Substitutions in an antibody Fv against Rpo5

The target is DNA-directed RNA polymerase subunit Rpo5.

Target sequence: MNKFNLLDNELIPKHEILGEDELKSVLKRYKIEREQFPKIKINDPVVQEIGASVGDVVKITRNSQTAGQALYYRLVIE

Starting design, numbered sequentially along each chain: VH: QVQLLESGAVLARPGTSVKISCKASGFTDTLLFDHWVKQRPGQGLEWIGGNDPWKGKIMYDPKFQGRVTITADTSTSTVFMELSSLRSEDTAVYYCARGSINLFEYWGQGTLVTVSS VL: DIQMTQSPSSLSASVGDRVTITCKASQDISKWLSWYQQKPEKAPKSLIYYADRLDDGVPSRFSGSGSGTDYTLTISSLQPEDFATYYCLQSRSYPRTFGGGTKVEIK

The two are predicted to dock like this:
């Protein structure tokens, strides 16, 4: 299988809940507060699957052979 | 050691277009915001628009919508702003800036655009 | 659009003076305000974000305060290199809007 047949499917973003220390580092890096992250709802299937709670920040890691690794952050809200 | 380097000064005629480049070097973060800021001679700063990678959108001030286009070339790490239908009030220094959602932390040196008949 | 009203538009002060510059937003901006310094013929330089946090490398004589609609930049002991124009910027909503600027002249 070549990369392009699997790119959309192999680009299965990893979702993980940030620990306190990593969250502090991200907030400092981007000079932001928690409430400024883009939002994801508590009822999102991925949020439910990873067991995140309202107020958690989720790190999303997307890998691609063309773009490499990209990171995204979401604040879980109602 | 990050840097934003803008293209050189431009002398343009009314009704034409200008495209300013802003080459980023030393940046590794794909979540930084890009901004364009106008400053007319002797006047204050005015936000034109920018790339909001967290929303996945380019945002424009309505005052410039329809005349400004912001684009990027990721292979050369360059952001562009094109301003069309130039008029005399478009004579200004144009800055690119990069930073967080809250802070324009890095600035280009500015590009003087002069519009004259 | 959120309007930012910055005052005074200019001031003169002596080296060593305490200088206060204010910005008032037309609506609550919840501390999403930053301050910039611009010297003649140069790009702006960031000073403060989130109303009261110093950007990296900014001298401690600069401080910010405020909440809601009212925000203040203070220079505790003005130095010769602080001769510049200062701008606030709100980042609560789009479009981003700057205050009109305050030109600080040293006597």
């Amino acid at each position: 299988m070549n990369k392009f047949n699997l790119l959309d499917n192999e680009l299965i973003p990893k979702h993980e809940i940030l620990g306190e220390d990593e969250l502090k580092s991200v907030l400092k890096r981007y000079k932001i507060e928690r409430e400024q992250f883009p939002k994801i709802k508590i009822n999102d299937p991925v949020v439910q699957e990873i067991g995140a709670s309202v107020g958690d920040v989720v790190k999303i890691t997307r890998n691609s052979q063309t773009a490499g690794q990209a990171l995204y952050y979401r604040l879980v809200i109602e | 050691q990050v840097q934003l380097l803008e293209s050189g000064a431009v002398l343009a005629r009314p009704g034409t277009s200008v495209k300013i480049s802003c080459k980023a070097s030393g940046f590794t973060d794909t979540l930084l915001f890009d901004h364009w800021v106008k400053q007319r001679p002797g006047q204050g700063l005015e936000w034109i628009g920018g790339n909001d990678p967290w929303k996945g959108k380019i945002m424009y001030d309505p005052k410039f919508q329809g005349r400004v286009t912001i684009t990027a070339d990721t292979s050369t790490s360059t952001v562009f702003m094109e301003l069309s239908s130039l008029r005399s009030e478009d004579t200004a220094v144009y800055y690119c800036a990069r930073g967080s959602i809250n802070l324009f932390e890095y600035w280009g040196q500015g590009t003087l655009v002069t519009v004259s008949s | 659009d959120i309007q930012m009203t910055q005052s005074p538009s200019s001031l003169s002060a002596s080296v060593g003076d305490r200088v206060t510059i204010t910005c008032k937003a037309s609506q609550d901006i919840s501390k999403w305000l930053s301050w910039y310094q611009q010297k003649p013929e140069k790009a702006p330089k960031s000073l403060i974000y989130y109303a009261d946090r110093l950007d990296d490398g900014v001298p401690s004589r600069f401080s910010g305060s405020g909440s809601g609609t009212d925000y203040t930049l203070t220079i505790s002991s003005l130095q010769p290199e602080d001769f510049a124009t200062y701008y606030c910027l709100q980042s609560r909503s789009y479009p981003r809007t700057f205050g009109g600027g305050t030109k600080v002249e040293i006597k």

All structures and binding effects here are computed predictions that experiments would need to confirm.

Round 1. Problem: Heavy-chain L103, in CDR-H3, packs against target K31. What does L103P do? Solution: The variant is expected to be a much weaker binder, and leucine stays. No reliable pose emerges, so its contacts are unknown. Proline may distort the loop at this position.

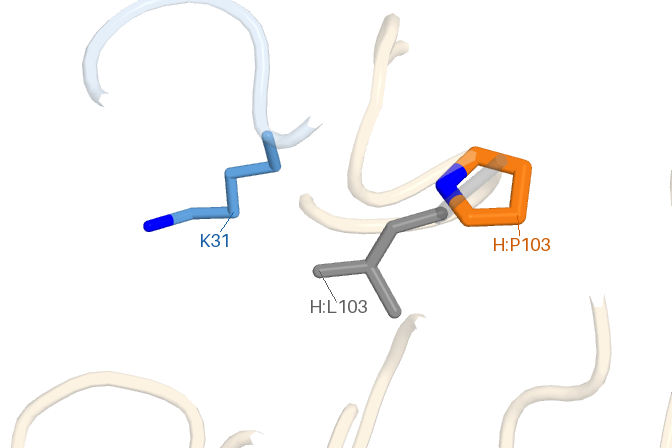
Heavy-chain L103P near target K31, overlaid on the earlier design's pose, with the old side chain gray, the new one orange and target residues blue. These views use one predicted model apiece and draw its polar contacts as dashes; the text goes by what most predictions agree on, which may be fewer bonds.

Round 2. Problem: Light-chain D56, in CDR-L2, forms a salt bridge with target K31. How does D56G fare? Solution: Predicted affinity is higher, and the substitution is kept. Glycine hardly reaches K31, while light-chain Y50 gains a hydrogen bond to target E35 and packing against Q36. These gains may outweigh the lost bridge and some lost heavy-chain packing.

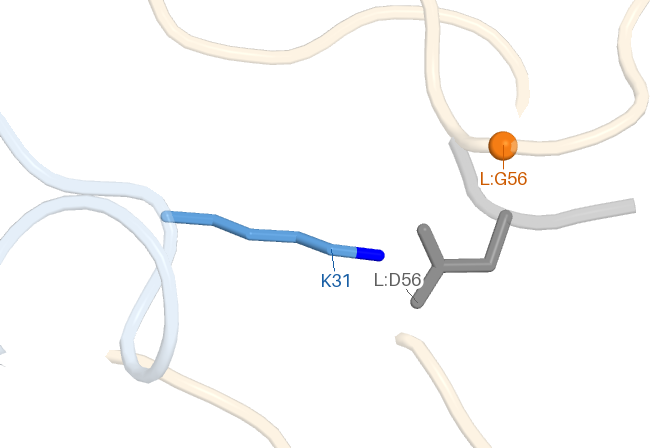
Light-chain D56G beside target K31.

Round 3. Problem: Heavy-chain N102, in CDR-H3, hydrogen-bonds to target Q36 and the backbone of K31. What follows from N102F? Solution: Predicted affinity is far lower, so asparagine remains. The variant cannot be placed with confidence. Phenylalanine cannot make those side-chain hydrogen bonds, and the loop in its present form may not accommodate the ring.

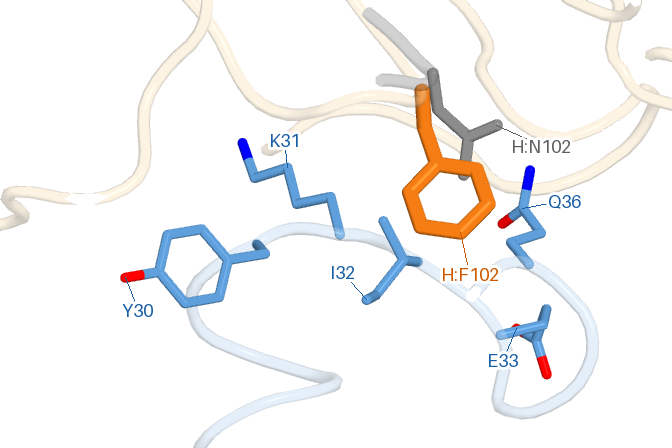
Heavy-chain N102F, overlaid on the earlier design's pose, with target Y30, K31, I32, E33 and Q36.

Round 4. Problem: Heavy-chain I101, in CDR-H3, only grazes target I32 and Q36. What is the effect of I101P? Solution: The variant is superior by the score and becomes the best design so far. Proline packs against target Y30 and I32, although heavy-chain S100 and N102 lose their hydrogen bonds to the target backbone. Its compact ring probably suits this nonpolar patch and may steady the loop.

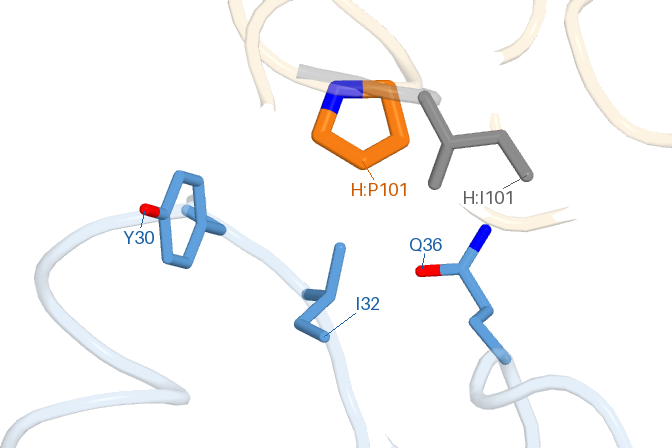
Heavy-chain I101P with target Y30, I32 and Q36.

Round 5. Problem: Heavy-chain K55, in CDR-H2, brushes target P38, heavy-chain N102 hydrogen-bonds to Q36, and light-chain G56 has no stable contact. How does heavy-chain K55E/N102F with light-chain G56D compare? Solution: This design is expected to be a stronger binder, and all three substitutions carry forward. E55 still only brushes P38, F102 packs against I32 and Q36, and D56 restores the salt bridge with K31. The proline now at heavy-chain 101 may let phenylalanine fit where it did not in round 3, but no single substitution can take the credit.

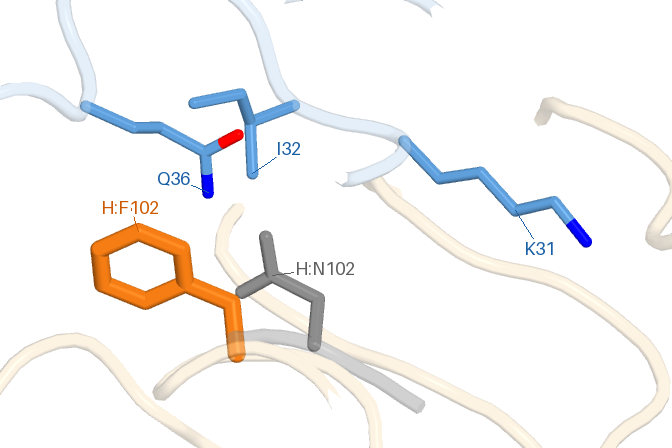
Heavy-chain N102F with target K31, I32 and Q36.

Round 6. Problem: Heavy-chain P53, in CDR-H2, lies at the edge of contact with target Y72. What does P53G do? Solution: Predicted affinity is about the same, and proline stays. Glycine is just as marginal against Y72, and heavy-chain F33 picks up packing against target Y30. The proline ring seems to contribute little directly.

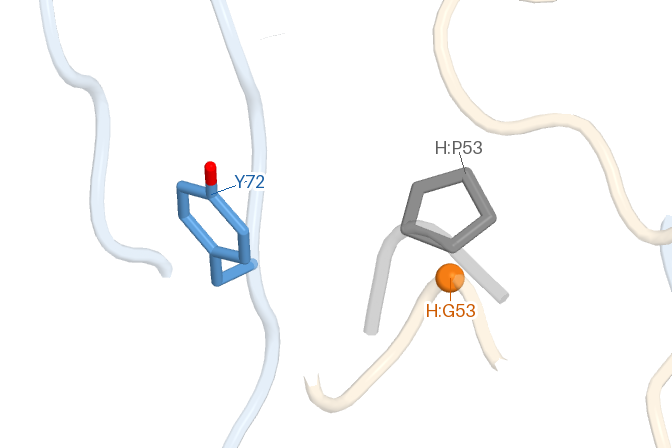
Heavy-chain P53G near target Y72.

Round 7. Problem: Light-chain D55, in CDR-L2, makes a salt bridge with target K31. What comes of D55E? Solution: The two designs are comparable by the score, so aspartate is retained. Glutamate keeps the bridge and packs against K31, but light-chain D56 loses its own bridge. The neighboring acids appear partly redundant.

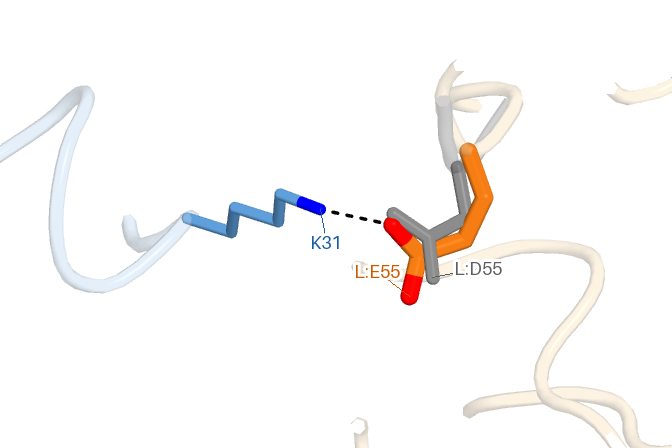
Light-chain D55E beside target K31.

Round 8. Problem: Light-chain R96, in CDR-L3, has no lasting contact with the target. How does R96W fare? Solution: It is expected to bind about equally well and is not adopted. Tryptophan also makes no lasting contact. Elsewhere, heavy-chain W54 trades contacts with target Y73 and R74 for a hydrogen bond to the Q36 backbone, and heavy-chain S100 and P101 gain contacts with Y30. The gains and losses seem to cancel.

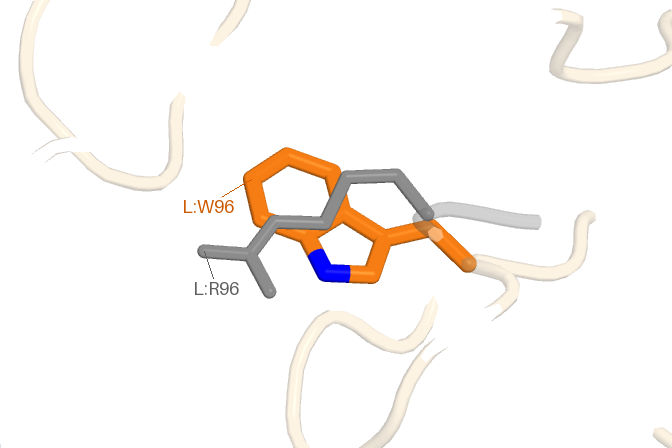
Light-chain R96W, with no target residue close enough to be drawn.

Round 9. Problem: Light-chain Y50, in CDR-L2, packs against target E33 and Q36 and hydrogen-bonds to E35. What happens with Y50Q? Solution: Predicted affinity is essentially unchanged, and tyrosine stays. Glutamine hydrogen-bonds to the backbone of target K31 and I32 and packs against I32 and E33. Its amide probably makes up for the lost E35 bond by finding other partners.

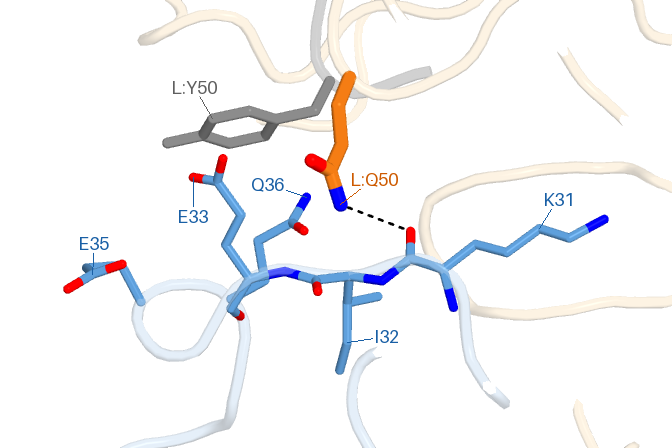
Light-chain Y50Q with target K31, I32, E33, E35 and Q36.

Round 10. Problem: Heavy-chain L103 rests against target K31 in the best design so far. What is the effect of L103W? Solution: The variant is far inferior by the score and is dropped. Tryptophan still packs against K31 and adds a hydrogen bond to its backbone, so the contacts do not explain the drop. Together with round 1, this suggests that the site depends on leucine's size and shape.

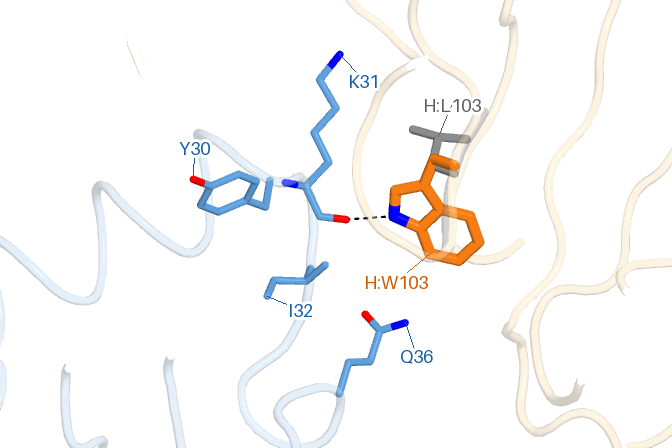
Heavy-chain L103W with target Y30, K31, I32 and Q36.

Round 11. Problem: Heavy-chain F102 packs against target I32 and Q36. How does F102Q compare? Solution: A weaker binder is expected, so phenylalanine remains. Glutamine hydrogen-bonds to Q36 but gives up the ring's packing, and heavy-chain L103 loses its packing against K31. In the current loop, covering I32 and Q36 appears to be worth more than that hydrogen bond.

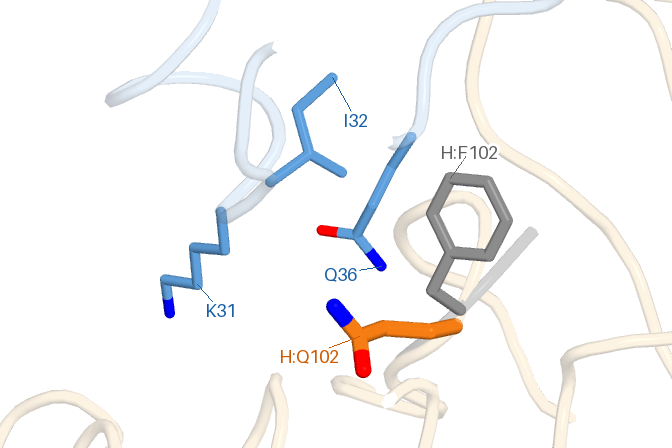
Heavy-chain F102Q with target K31, I32 and Q36.

Round 12. Problem: Light-chain Y49, a framework residue, lies against target K31. What does Y49W do? Solution: Predicted affinity holds about level, and tyrosine is retained. Tryptophan packs against both K31 and I32. Either aromatic ring can apparently cover the lysine's hydrocarbon chain, and the extra reach brings no clear benefit.

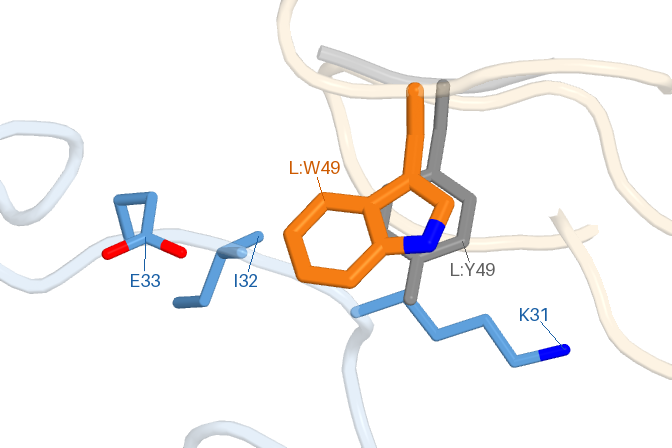
Light-chain Y49W with target K31, I32 and E33.

Round 13. Problem: Heavy-chain L31, in CDR-H1, packs against target L71. What follows from L31R? Solution: The variant is neither superior nor inferior by the score, and leucine stays. Arginine packs against target A70 instead. Tolerance of a charged side chain suggests that this spot is fairly exposed.

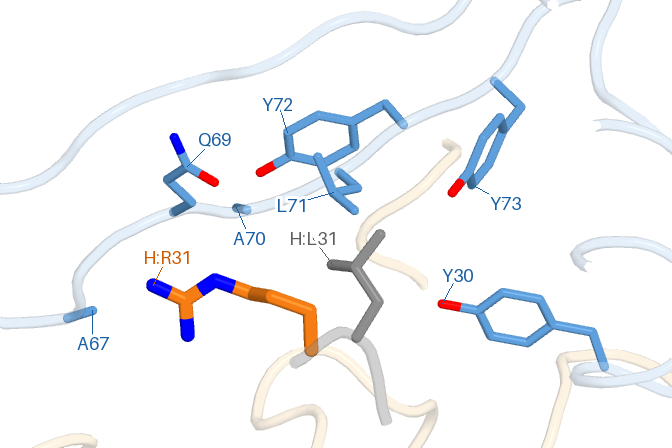
Heavy-chain L31R with target Y30, A70, L71, Y72 and Y73.

Round 14. Problem: Neither heavy-chain F104, in CDR-H3, nor light-chain R96 holds a stable contact with the target. How does heavy-chain F104L with light-chain R96W fare? Solution: Expected binding strength is much the same, and the pair is not kept. Neither new residue engages the target steadily. Heavy-chain W54 shifts its contacts as in round 8, when R96W was tried alone, so F104L seems to add little in this setting.

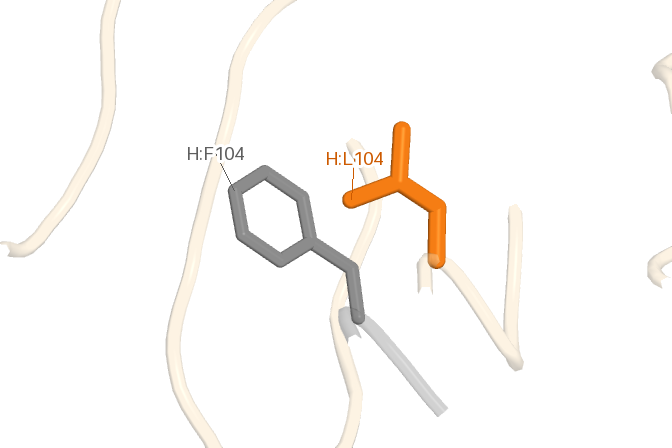
Heavy-chain F104L, with no target residue near enough to be shown.

Round 15. Problem: In CDR-H1, heavy-chain L31 packs against target L71 and heavy-chain F33 just reaches Y30. What comes of L31I/F33Y? Solution: Predicted affinity is lower, and both substitutions are discarded. I31 keeps the packing against L71, while Y33 has no lasting target contact. So small a contact change does not account for the result, and the cost cannot be assigned to either substitution.

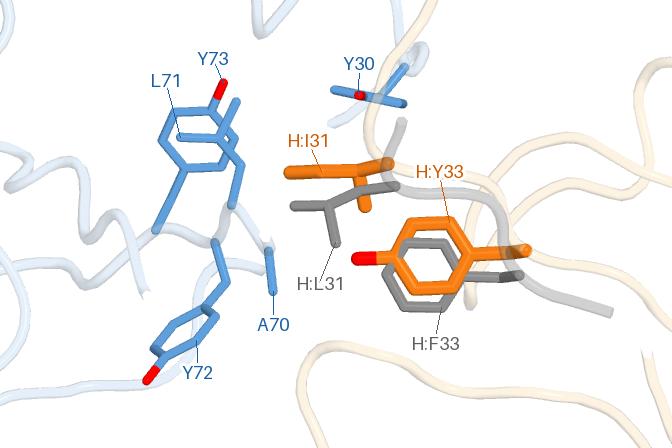
Heavy-chain L31I/F33Y with target Y30, A70, L71, Y72 and Y73.

Round 16. Problem: Light-chain Y50 packs against target E33 and Q36 and offers its hydroxyl to E35. What is the effect of Y50W? Solution: The variant is inferior by the score, so tyrosine remains. Tryptophan preserves the packing but loses the E35 hydrogen bond. Glutamine lost that bond too but formed others, which suggests that this position benefits from a well-placed polar group.

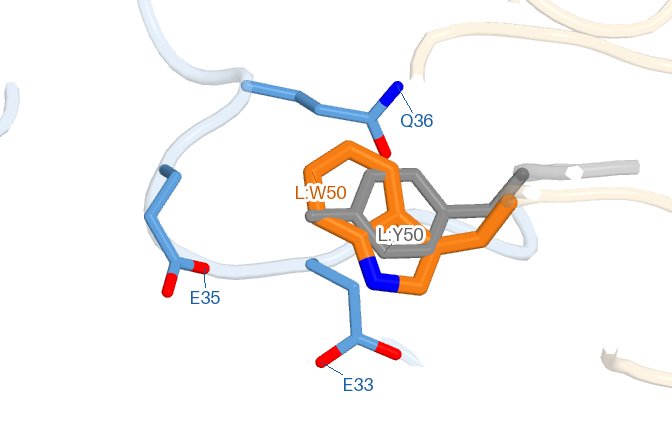
Light-chain Y50W with target E33, E35 and Q36.

Round 17. Problem: In CDR-H3, heavy-chain S100 packs against target Y30, while heavy-chain F104 has no stable target contact. How does S100G/F104L compare? Solution: The pair is expected to give a stronger binder and is kept. G100 scarcely meets Y30 and L104 makes no steady contact, but heavy-chain P101 gains packing against Y30 and I32, and light-chain Y50 against E35. The smaller residues may let the loop settle closer. F104L showed no benefit in round 14, which hints at a role for glycine, but S100G is not tested alone.

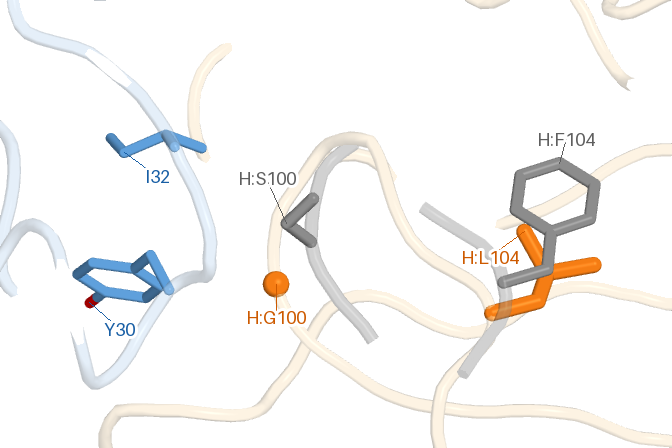
Heavy-chain S100G/F104L with target Y30 and I32.

The best design overall comes from round 17 and carries heavy-chain K55E/S100G/I101P/N102F/F104L, with the light chain back at its starting sequence. Its predicted affinity is far higher than that of the starting design, although confidence in the modelled interface is only moderate.

Final design: VH: QVQLLESGAVLARPGTSVKISCKASGFTDTLLFDHWVKQRPGQGLEWIGGNDPWEGKIMYDPKFQGRVTITADTSTSTVFMELSSLRSEDTAVYYCARGGPFLLEYWGQGTLVTVSS VL: DIQMTQSPSSLSASVGDRVTITCKASQDISKWLSWYQQKPEKAPKSLIYYADRLDDGVPSRFSGSGSGTDYTLTISSLQPEDFATYYCLQSRSYPRTFGGGTKVEIK

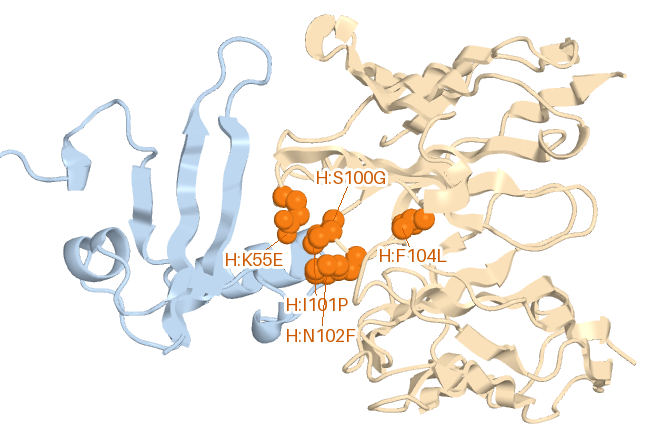
The whole final complex, with the target pale blue, the binder pale orange and side chains that differ from the start as orange spheres.

The predictions favor a binder that covers the target from Y30 to P38 with nonpolar packing and complementary charges. Heavy-chain P101 and F102 place a compact ring against Y30 and I32 and an aromatic ring against I32 and Q36, with phenylalanine favored only in designs that already carry the proline. Small heavy-chain G100 and L104 are favored as a pair. Heavy-chain W54 spans target Y30, F37, P38 and Y73, and light-chain W32 meets Q36, though neither is varied.

Target K31 is best served in these models by leucine at heavy-chain 103, an aromatic at light-chain 49, and acids at heavy-chain 105 and light-chain 55 and 56, of which the last appears dispensable. Target E33 pairs with light-chain R53, while light-chain 50 suits a hydrogen-bonding tyrosine or glutamine.

The predictions argue against proline or tryptophan at heavy-chain 103, glutamine in place of heavy-chain F102, tryptophan at light-chain 50 and the heavy-chain L31I/F33Y pair. They favor side chains that fit the surrounding loop, since an added contact alone often leaves predicted affinity no higher.